Substitutions in a minibinder designed against a sigma factor 70 region 4 domain-containing protein

The target was an RNA polymerase sigma factor 70 region 4 type 2 domain-containing protein from a Verrucomicrobiota bacterium, possibly a single domain of it: MVGKEATTGLGNTLVDEIEARNVWGFQISVSAPKQNLAQLYRFCFLMLGDSGKAQEVFQRTLHEAARRAAREGLPNERFWLFRDARWRCLEASETDLQAEPLEIEEQEITAGTASQIERLEPIQLAIWISAAPEPQRTALAFFYLDEFDHREIADLAELKLSELSRLLAVGRRQFQAWLGATFPERPPV

The starting design was a 65-residue minibinder: DKFDLFEKVSKEFPELNIYEAMYLVLQVPKNNPGDNESRLKEIREILSSPEKREEFKKSYLEYLE

This is the structural model for those sequences.
């Protein structure tokens, strides 16, 4: 069973001219646009830890994507959007306070970790990720976005795959230490 | 939510591309009690006639400059 097409592919000279003008820059990023835009915003939010700054970068990325599509007729691939957003996030944070490294000693991972994760608010995760130094911040933001595989993340972050793997392993330990400090275990009564 | 409004705008005005639709969602002012229904009404007014849609398209192209 296959006939699931709703087609309007009939063209005439005027319709063809309208479609040609509309194709030049605006049809290229049509698949799943709500989800793609929401994930692009969420990436900005994880990188910057601030909804106002995230919205500014999101708007600037979309503005440039629209200009590029209208001017050059080039496709605005998802990878291009996230690369542009990453660079704009880096620019926006150059004047911000530098992140301090976590100084918490390694802690044993316990069964309580799942409960601590459940209590975590999205803003708290973004504040923690945005405080990390580069390239750790970019690696963590793409990782928690949960949109790309490790090869794709390495490409987007301009890292070797082995470097990404090491950063994520360190990041996992830092995250668990941070959760323990933020949501201390309840001592037995 | 801006992405829910974006989805509604895109469905109601399929002639808009994604950049035009999101531009309206982000730029339309929220001077009245702000829910998506009020914003959608304002977007409908901006696009309410062929003449107004042409004005929007010209303004949008100028914004891209």
């Amino acid at each position: 069973m296959v006939g699931k097409e709703a087609t309007t592919g009939l063209g005439n000279t005027l319709v063809d001219e309208i479609e040609a003008r509309n194709v030049w820059g605006f049809q290229i990023s049509v698949s799943a646009p709500k989800q793609n835009l929401a994930q692009l915003y969420r990436f900005c939010f994880l990188m910057l830890g601030d909804s106002g700054k995230a919205q500014e970068v999101f708007q600037r990325t979309l503005h440039e994507a629209a200009r590029r599509a209208a001017r050059e007729g080039l496709p605005n691939e998802r990878f291009w959007l996230f690369r542009d957003a990453r660079w704009r996030c880096l620019e926006a944070s150059e004047t911000d306070l530098q992140a301090e490294p976590l100084e918490i000693e390694e802690q044993e991972i316990t069964a309580g970790t799942a409960s601590q994760i459940e209590r975590l608010e999205p803003i708290q995760l973004a504040i923690w990720i945005s405080a990390a130094p580069e390239p750790q911040r970019t690696a963590l933001a793409f990782f928690y976005l949960d949109e790309f595989d490790h090869r794709e993340i390495a490409d987007l972050a301009e890292l070797k795959l082995s470097e990404l793997s090491r950063l994520l392993a360190v990041g996992r330990r830092q995250f668990q230490a941070w959760l323990g400090a933020t949501f201390p275990e309840r001592p037995p009564v | 939510d801006k992405f829910d409004l974006f989805e509604k705008v895109s469905k109601e005005f399929p002639e808009l591309n994604i950049y035009e639709a999101m531009y309206l969602v982000l730029q339309v002012p929220k001077n009245n009690p702000g829910d998506n229904e009020s914003r959608l009404k304002e977007i409908r007014e901006i696009l309410s006639s062929p003449e107004k849609r042409e004005e929007f398209k010209k303004s949008y192209l100028e914004y891209l400059e």

The site was a mostly helical target surface with hydrophobic side chains (Leu37, Tyr41, Phe58, Leu62), small alanines (Ala38, Ala65, Ala66) and polar residues including Lys34, His63 and Arg67. The binder met it with Phe3, Asp4, Phe6 and Glu7 from helix 1, Ile18, Tyr19, Met22 and Leu26 from helix 2, and Tyr63 and Leu64 from helix 4. All structures and binding effects described here were computed, and none was measured. Every substitution was in the binder, and each variant was compared with the parent sequence, meaning the best design up to that point.

Phe3Tyr with Asp4Trp gave much lower predicted affinity. Binder Phe3 had packed against target Lys34, Leu37, Ala38, Tyr41 and Phe58, while Asp4 formed a salt bridge with Lys34. In the shifted pose, Tyr3 only grazed Lys34 and Trp4 found no stable partner. Binder Glu7 also lost its salt bridge to Lys34, and Leu26 left target Phe58. The added hydroxyl may have suited the hydrophobic patch poorly, although the loss of charge at position 4 could also have contributed.

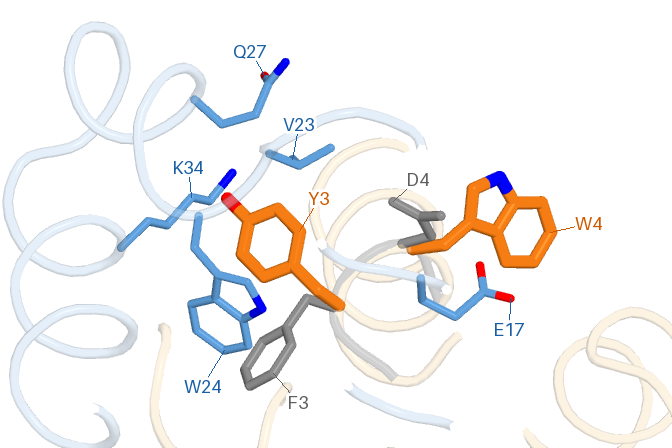
Phe3Tyr and Asp4Trp near target Val23, Trp24 and Lys34, with the old binder superposed on the new pose, old side chains in gray, new ones in orange and target residues in blue. Here and below, any dashes link polar atoms that lie close in one sampled model; the description keeps to bonds found in a majority of the models.

Combining Phe3Tyr, Phe6Tyr and Glu7Asp also lowered predicted affinity sharply. No reliable binding pose emerged. In the parent sequence, Phe6 lay against target Pro33, Lys34 and Leu37, and Glu7 paired with Lys34. The variant added hydroxyls to two packed rings and shortened the acid's reach, and any of these changes might have been costly.

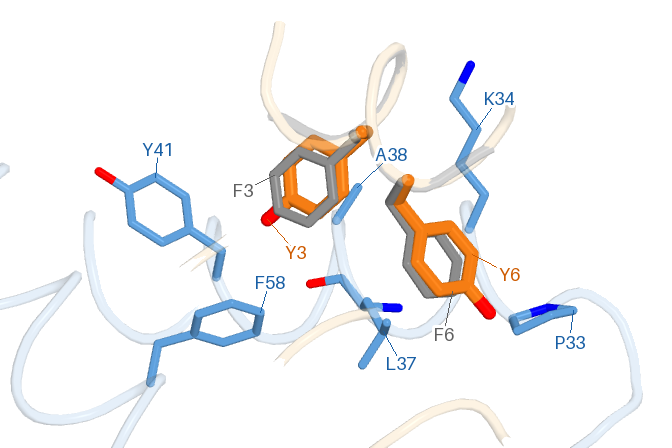
Phe3Tyr and Phe6Tyr, superposed on the parent pose, beside target Lys34, Leu37, Tyr41 and Phe58.

For Lys2Val with Leu64Met, predicted affinity was far lower. Binder Lys2 had only brushed target Tyr41 and Gln55, whereas Leu64 packed against Ala66 and Arg67 and made a backbone hydrogen bond to Arg67. The variant could not be placed with confidence. Its more flexible methionine may have filled that spot less well, but valine, which favors helices less than lysine, could also have been responsible.

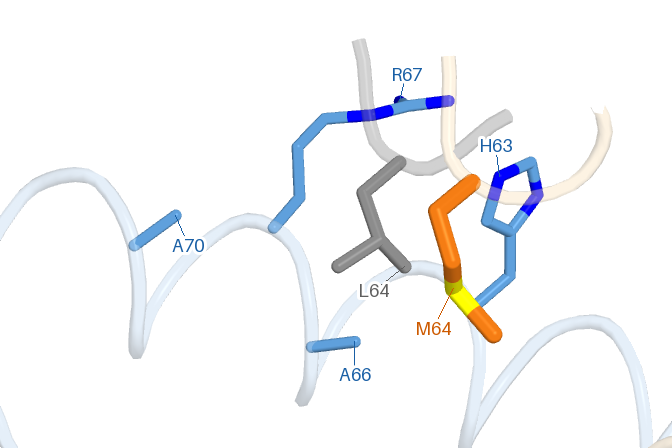
Leu64Met beside target His63, Ala66, Arg67 and Ala70.

Lys2Arg with Leu64Phe produced a large drop in predicted affinity. The binding mode was again uncertain. Because arginine preserved the charge at a peripheral position, the likelier cause was the rigid ring replacing leucine against target Ala66 and Arg67.

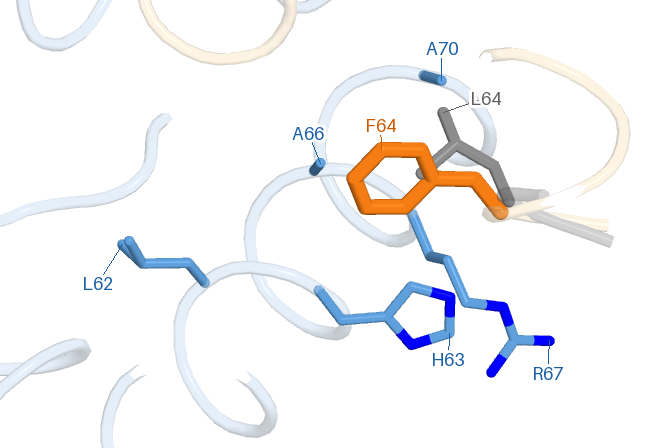
Leu64Phe, overlaid on the parent pose, near target Ala66, Arg67 and Ala70.

The Tyr63Phe, Leu64Phe variant had much lower predicted affinity. Binder Tyr63 had packed against target His63 and made a backbone hydrogen bond to it. Removing its hydroxyl need not have broken that bond, yet no dependable pose was found. The result fitted a preference for leucine at position 64 without isolating it.

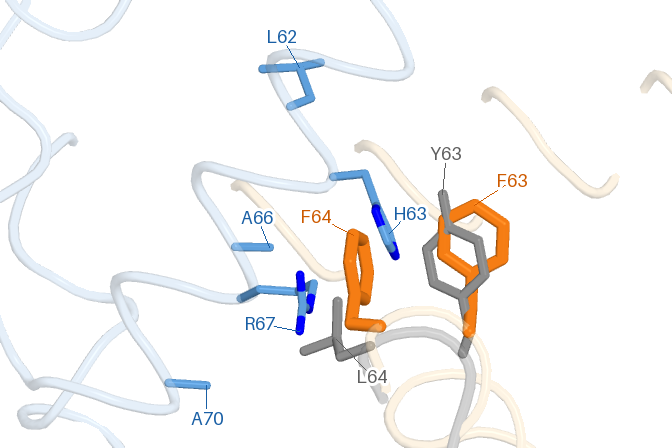
Tyr63Phe and Leu64Phe, overlaid on the parent pose, near target His63, Ala66 and Arg67.

With Phe6Leu and Tyr63Trp, predicted affinity was higher. Binder Trp63 kept the interactions with target His63 and extended its packing to Leu62 and Ala66, while the smaller Leu6 made only marginal contact with Leu37. The pose shifted, and binder Tyr19 gained packing against target Ala69 and Glu77. Binder Phe3 and Asp4 lost their contacts with target Lys34, as did Leu26 with Phe58. The broad indole plausibly covered more hydrophobic surface, though the smaller residue at position 6 may have helped the binder resettle. Both substitutions were carried into the new parent sequence.

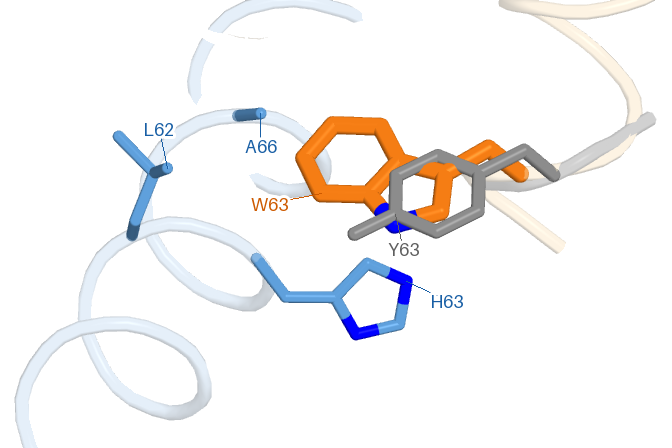
Tyr63Trp beside target Leu62, His63 and Ala66, with the old binder superposed on the new pose.

Phe3His, Ile18Val and Tyr60Trp together made predicted affinity much lower. In the parent sequence, Phe3 covered target Leu37, Ala38, Tyr41 and Phe58, Ile18 rested on Leu37, and Tyr60 scarcely reached Ala66. The variant had no trustworthy pose. A smaller, more polar histidine was probably a poor match for the patch under Phe3, although the other changes were not tested alone.

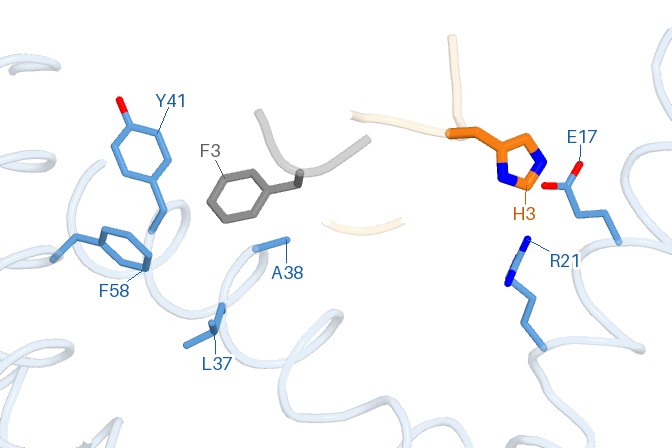
Phe3His, superposed on the parent pose, near target Leu37, Ala38, Tyr41 and Phe58.

Lys2Ala, Ile18Arg and Glu65Val reduced predicted affinity greatly. Where binder Ile18 had packed on target Leu37, Arg18 packed on Lys34, Leu37 and Glu77, formed a salt bridge with Glu77 and hydrogen-bonded to the Pro33 backbone. Ala2 lost a faint contact with target Gln55, and Val65, at the binder's tail, touched Arg67 as lightly as Glu65 had. These contacts did not explain the decline, and a new salt bridge was evidently no guarantee of improvement.

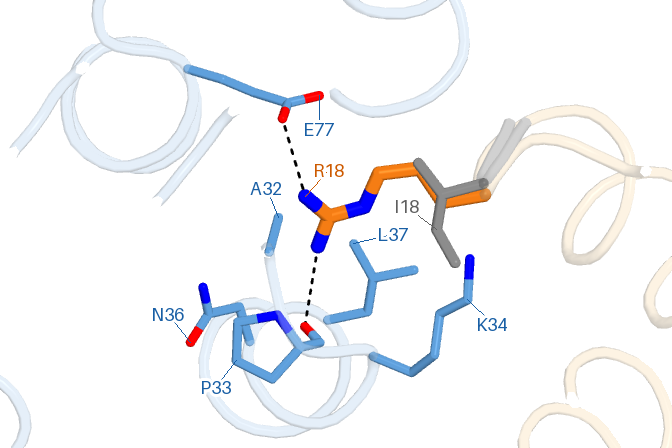
Ile18Arg among target Pro33, Lys34, Leu37 and Glu77.

When Leu6Tyr was paired with Tyr19Asn, predicted affinity fell steeply. Binder Tyr19 had lain across target Leu62, Ala65, Ala66, Ala69 and Glu77 and hydrogen-bonded to Glu77. Asparagine can form hydrogen bonds but lacks the length and flat surface to cover those alanines. That loss, or the larger residue at position 6 beside target Leu37, may explain why no convincing pose remained.

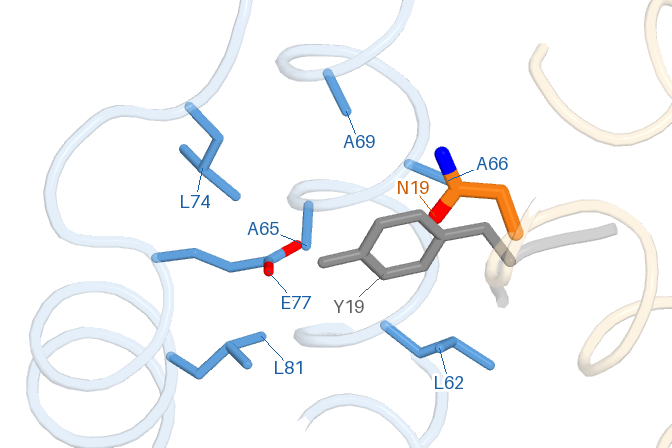
Tyr19Asn, overlaid on the parent pose, near target Leu62, Ala65, Ala66, Ala69 and Glu77.

Leu64Arg with Glu65Ile left predicted affinity far below that of the parent sequence. The complex could not be modelled confidently. These changes replaced the leucine packed against target Ala66 and Arg67 with a positive side chain and removed a neighboring acid, so repulsion from Arg67 was a reasonable suspect.

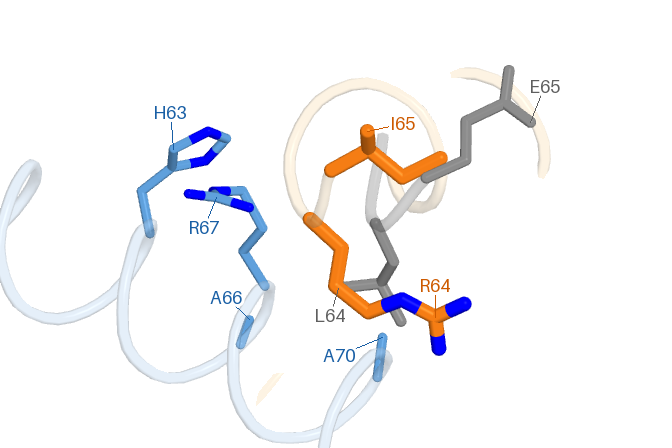
Leu64Arg and Glu65Ile beside target His63, Ala66, Arg67 and Ala70.

For Leu26Met with Trp63Phe, predicted affinity was much lower. Binder Met26 packed against target Gln59 just as leucine had. Phe63 retained the packing and backbone hydrogen bond with target His63 but no longer reached Leu62 or Ala66. The lost coverage suggested that the size of tryptophan mattered here, beyond its being aromatic.

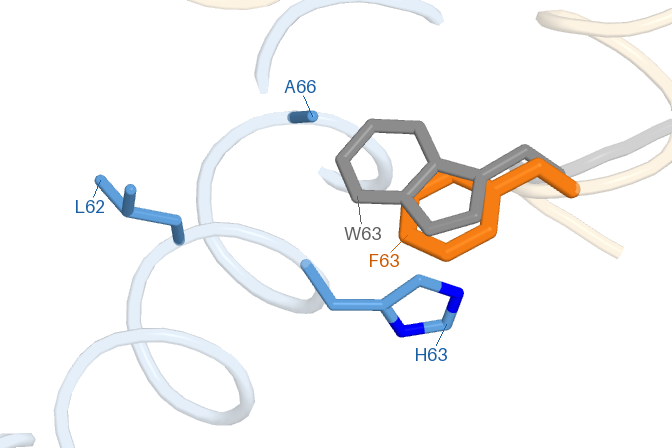
Trp63Phe beside target Leu62, His63 and Ala66.

Leu6Trp with Met22Phe lowered predicted affinity. Binder Met22 had packed against target Leu37, Phe58 and Leu62. Phe22 lay against Gln59 and Leu62 instead, while Trp6, reaching much further than leucine, took up the contacts methionine had made. Binder Tyr19 lost target Leu62 and Glu77 and hydrogen-bonded to Asn76. The added bulk appeared to fill the hydrophobic patch at the expense of the tyrosine's seating.

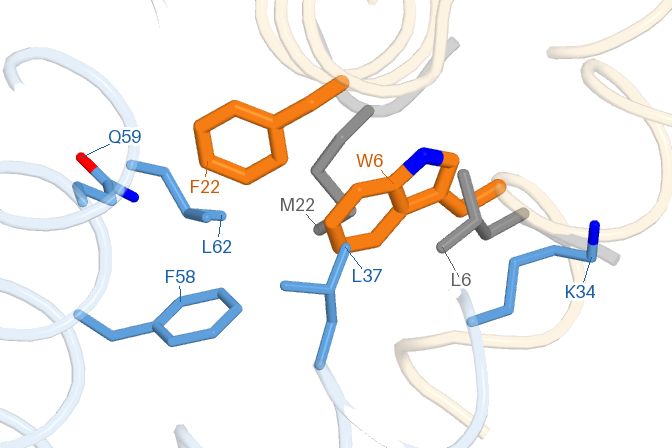
Leu6Trp and Met22Phe near target Leu37, Phe58, Gln59 and Leu62.

Ser10Met and Tyr19His brought a large decrease in predicted affinity. No pose was well supported. Binder Ser10, in helix 1, had no persistent target contact, which pointed toward position 19. Histidine is shorter than tyrosine and probably could not both cover the target alanines and reach Glu77.

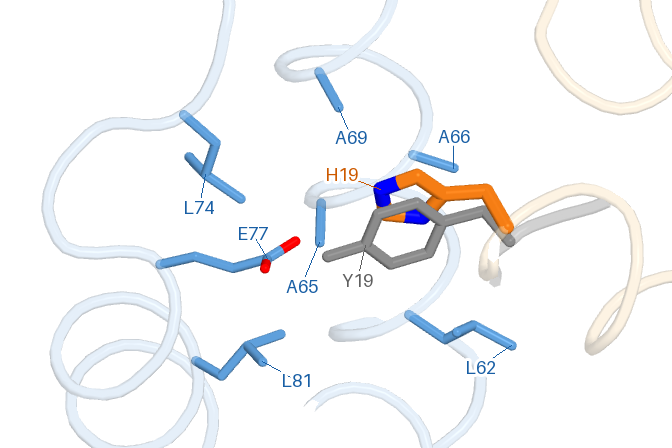
Tyr19His, superposed on the parent pose, near target Ala65, Ala66, Ala69 and Glu77.

The variant carrying Phe3His, Tyr19Phe and Glu65Leu had far lower predicted affinity. Its placement was unresolved. Phe19 kept the ring but lacked the hydroxyl for bonding to target Glu77. Since the variant also put a polar ring on the Leu37 and Phe58 patch and removed the acid near Arg67, the value of that hydroxyl could not be separated out.

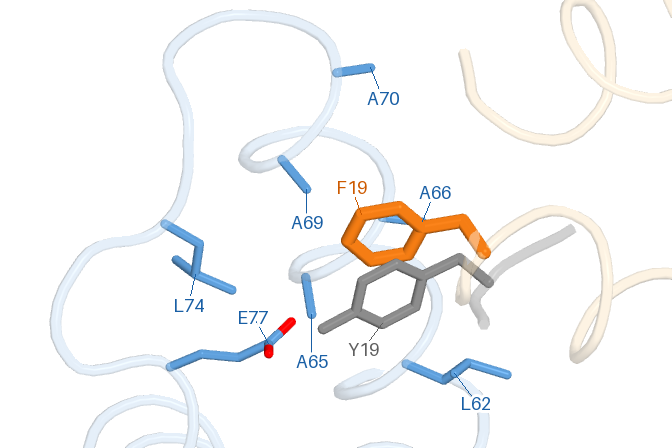
Tyr19Phe, overlaid on the parent pose, near target Leu62, Ala66, Ala69 and Glu77.

Phe3Pro, Tyr19Arg and Glu65Leu likewise gave much lower predicted affinity. The variant yielded no credible pose. Arginine might in principle have paired with target Glu77, but two extensively packed aromatic rings were removed at once, and proline could also have altered the start of binder helix 1.

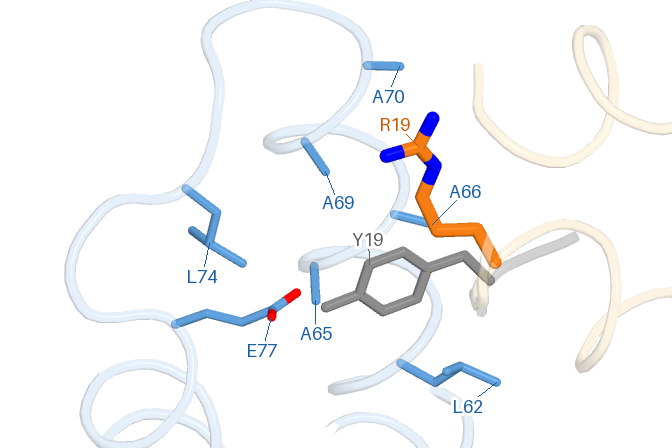
Tyr19Arg, overlaid on the parent pose, near target Leu62, Ala66, Ala69 and Glu77.

With Ile18Val, Met22Phe and Tyr60Phe, predicted affinity dropped substantially. The pose shifted, binder Val18 packed on target Ala32 instead of Leu37, and Phe60 lost the slight contact with Ala66. Phe22 again left target Leu37 and Phe58 for Gln59 while keeping Leu62, and binder Tyr19 again lost Leu62 and Glu77. Binder Asp1 gained a salt bridge with target Lys34, and Lys2 and Phe3 gained packing on Tyr41 and Lys34, respectively, without compensating. The recurring pattern suggested that a rigid ring at position 22 displaced the neighboring tyrosine.

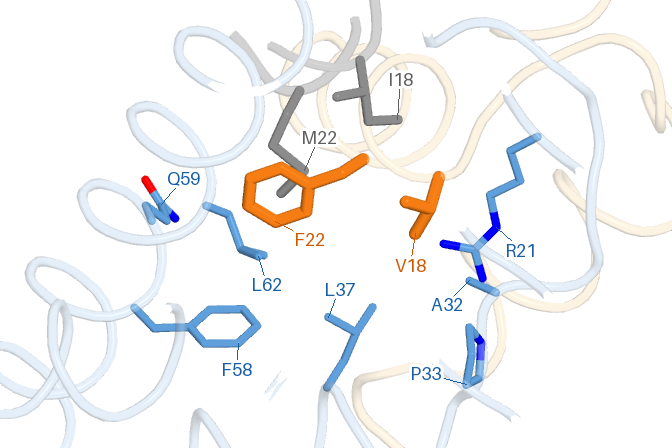
Ile18Val and Met22Phe near target Ala32, Leu37, Phe58, Gln59 and Leu62.

Ile18Gln, Leu26Met and Ser48Thr gave higher predicted affinity. Binder Gln18 preserved the packing on target Leu37 and added a hydrogen bond to Glu77, a position where a nonpolar stem and polar tip could both be used. Met26 packed against target Leu62 rather than Gln59, and position 48, in helix 3, remained without a stable target contact. Glutamine was a plausible contributor, since Leu26Met had also appeared in a variant with much lower predicted affinity, but no change was isolated. All three were retained.

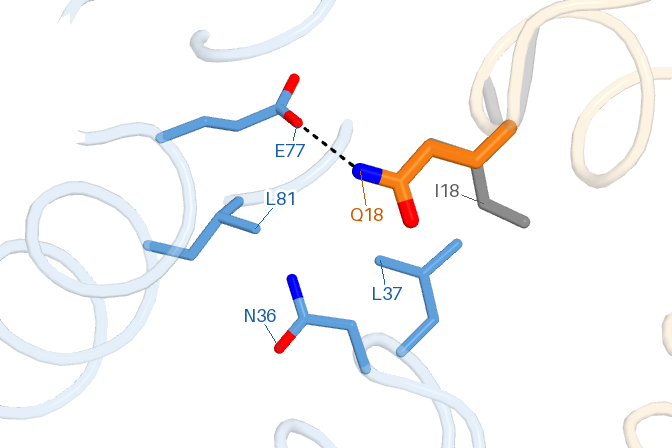
Ile18Gln beside target Asn36, Leu37, Glu77 and Leu81, with the old binder superposed on the new pose.

This variant was the best design overall, with the sequence: DKFDLLEKVSKEFPELNQYEAMYLVMQVPKNNPGDNESRLKEIREILTSPEKREEFKKSYLEWLE

It differed from the start by Phe6Leu, Ile18Gln, Leu26Met, Ser48Thr and Tyr63Trp, and had much higher predicted affinity and a confidently modelled interface. In that model, binder Leu6 packed against target Gln35 and Leu37, and Glu65 made a backbone hydrogen bond to Arg67.

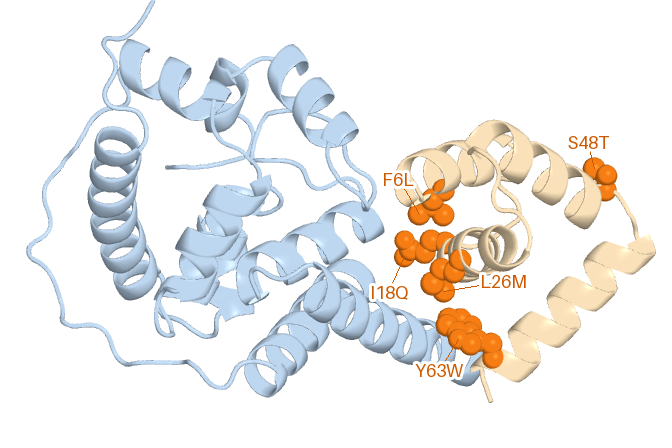
The final complex, with the target in pale blue, the binder in pale orange and side chains that differ from the start as orange spheres.

Although substitutions were always tested in groups, the predictions favored well-fitted hydrophobic coverage with hydrogen bonds to target Glu77. Binder position 3 called for a nonpolar phenylalanine over target Leu37, Ala38, Tyr41 and Phe58, supported by a modest leucine at 6 and a flexible methionine at 22. Tyrosine at 19 spanned the target alanines and reached Glu77, assisted by a neutral glutamine at 18, while methionine at 26 was accommodated against Leu62. In helix 4, the predictions favored tryptophan at 63 across target Leu62, His63 and Ala66, and leucine at 64 against Ala66 and Arg67. They disfavored variants with polar rings or proline at 3, replacements for Tyr19 or Leu64, added aromatic bulk at 6 or 22, a smaller ring at 63, or loss of the acid at 65, even when new salt bridges formed.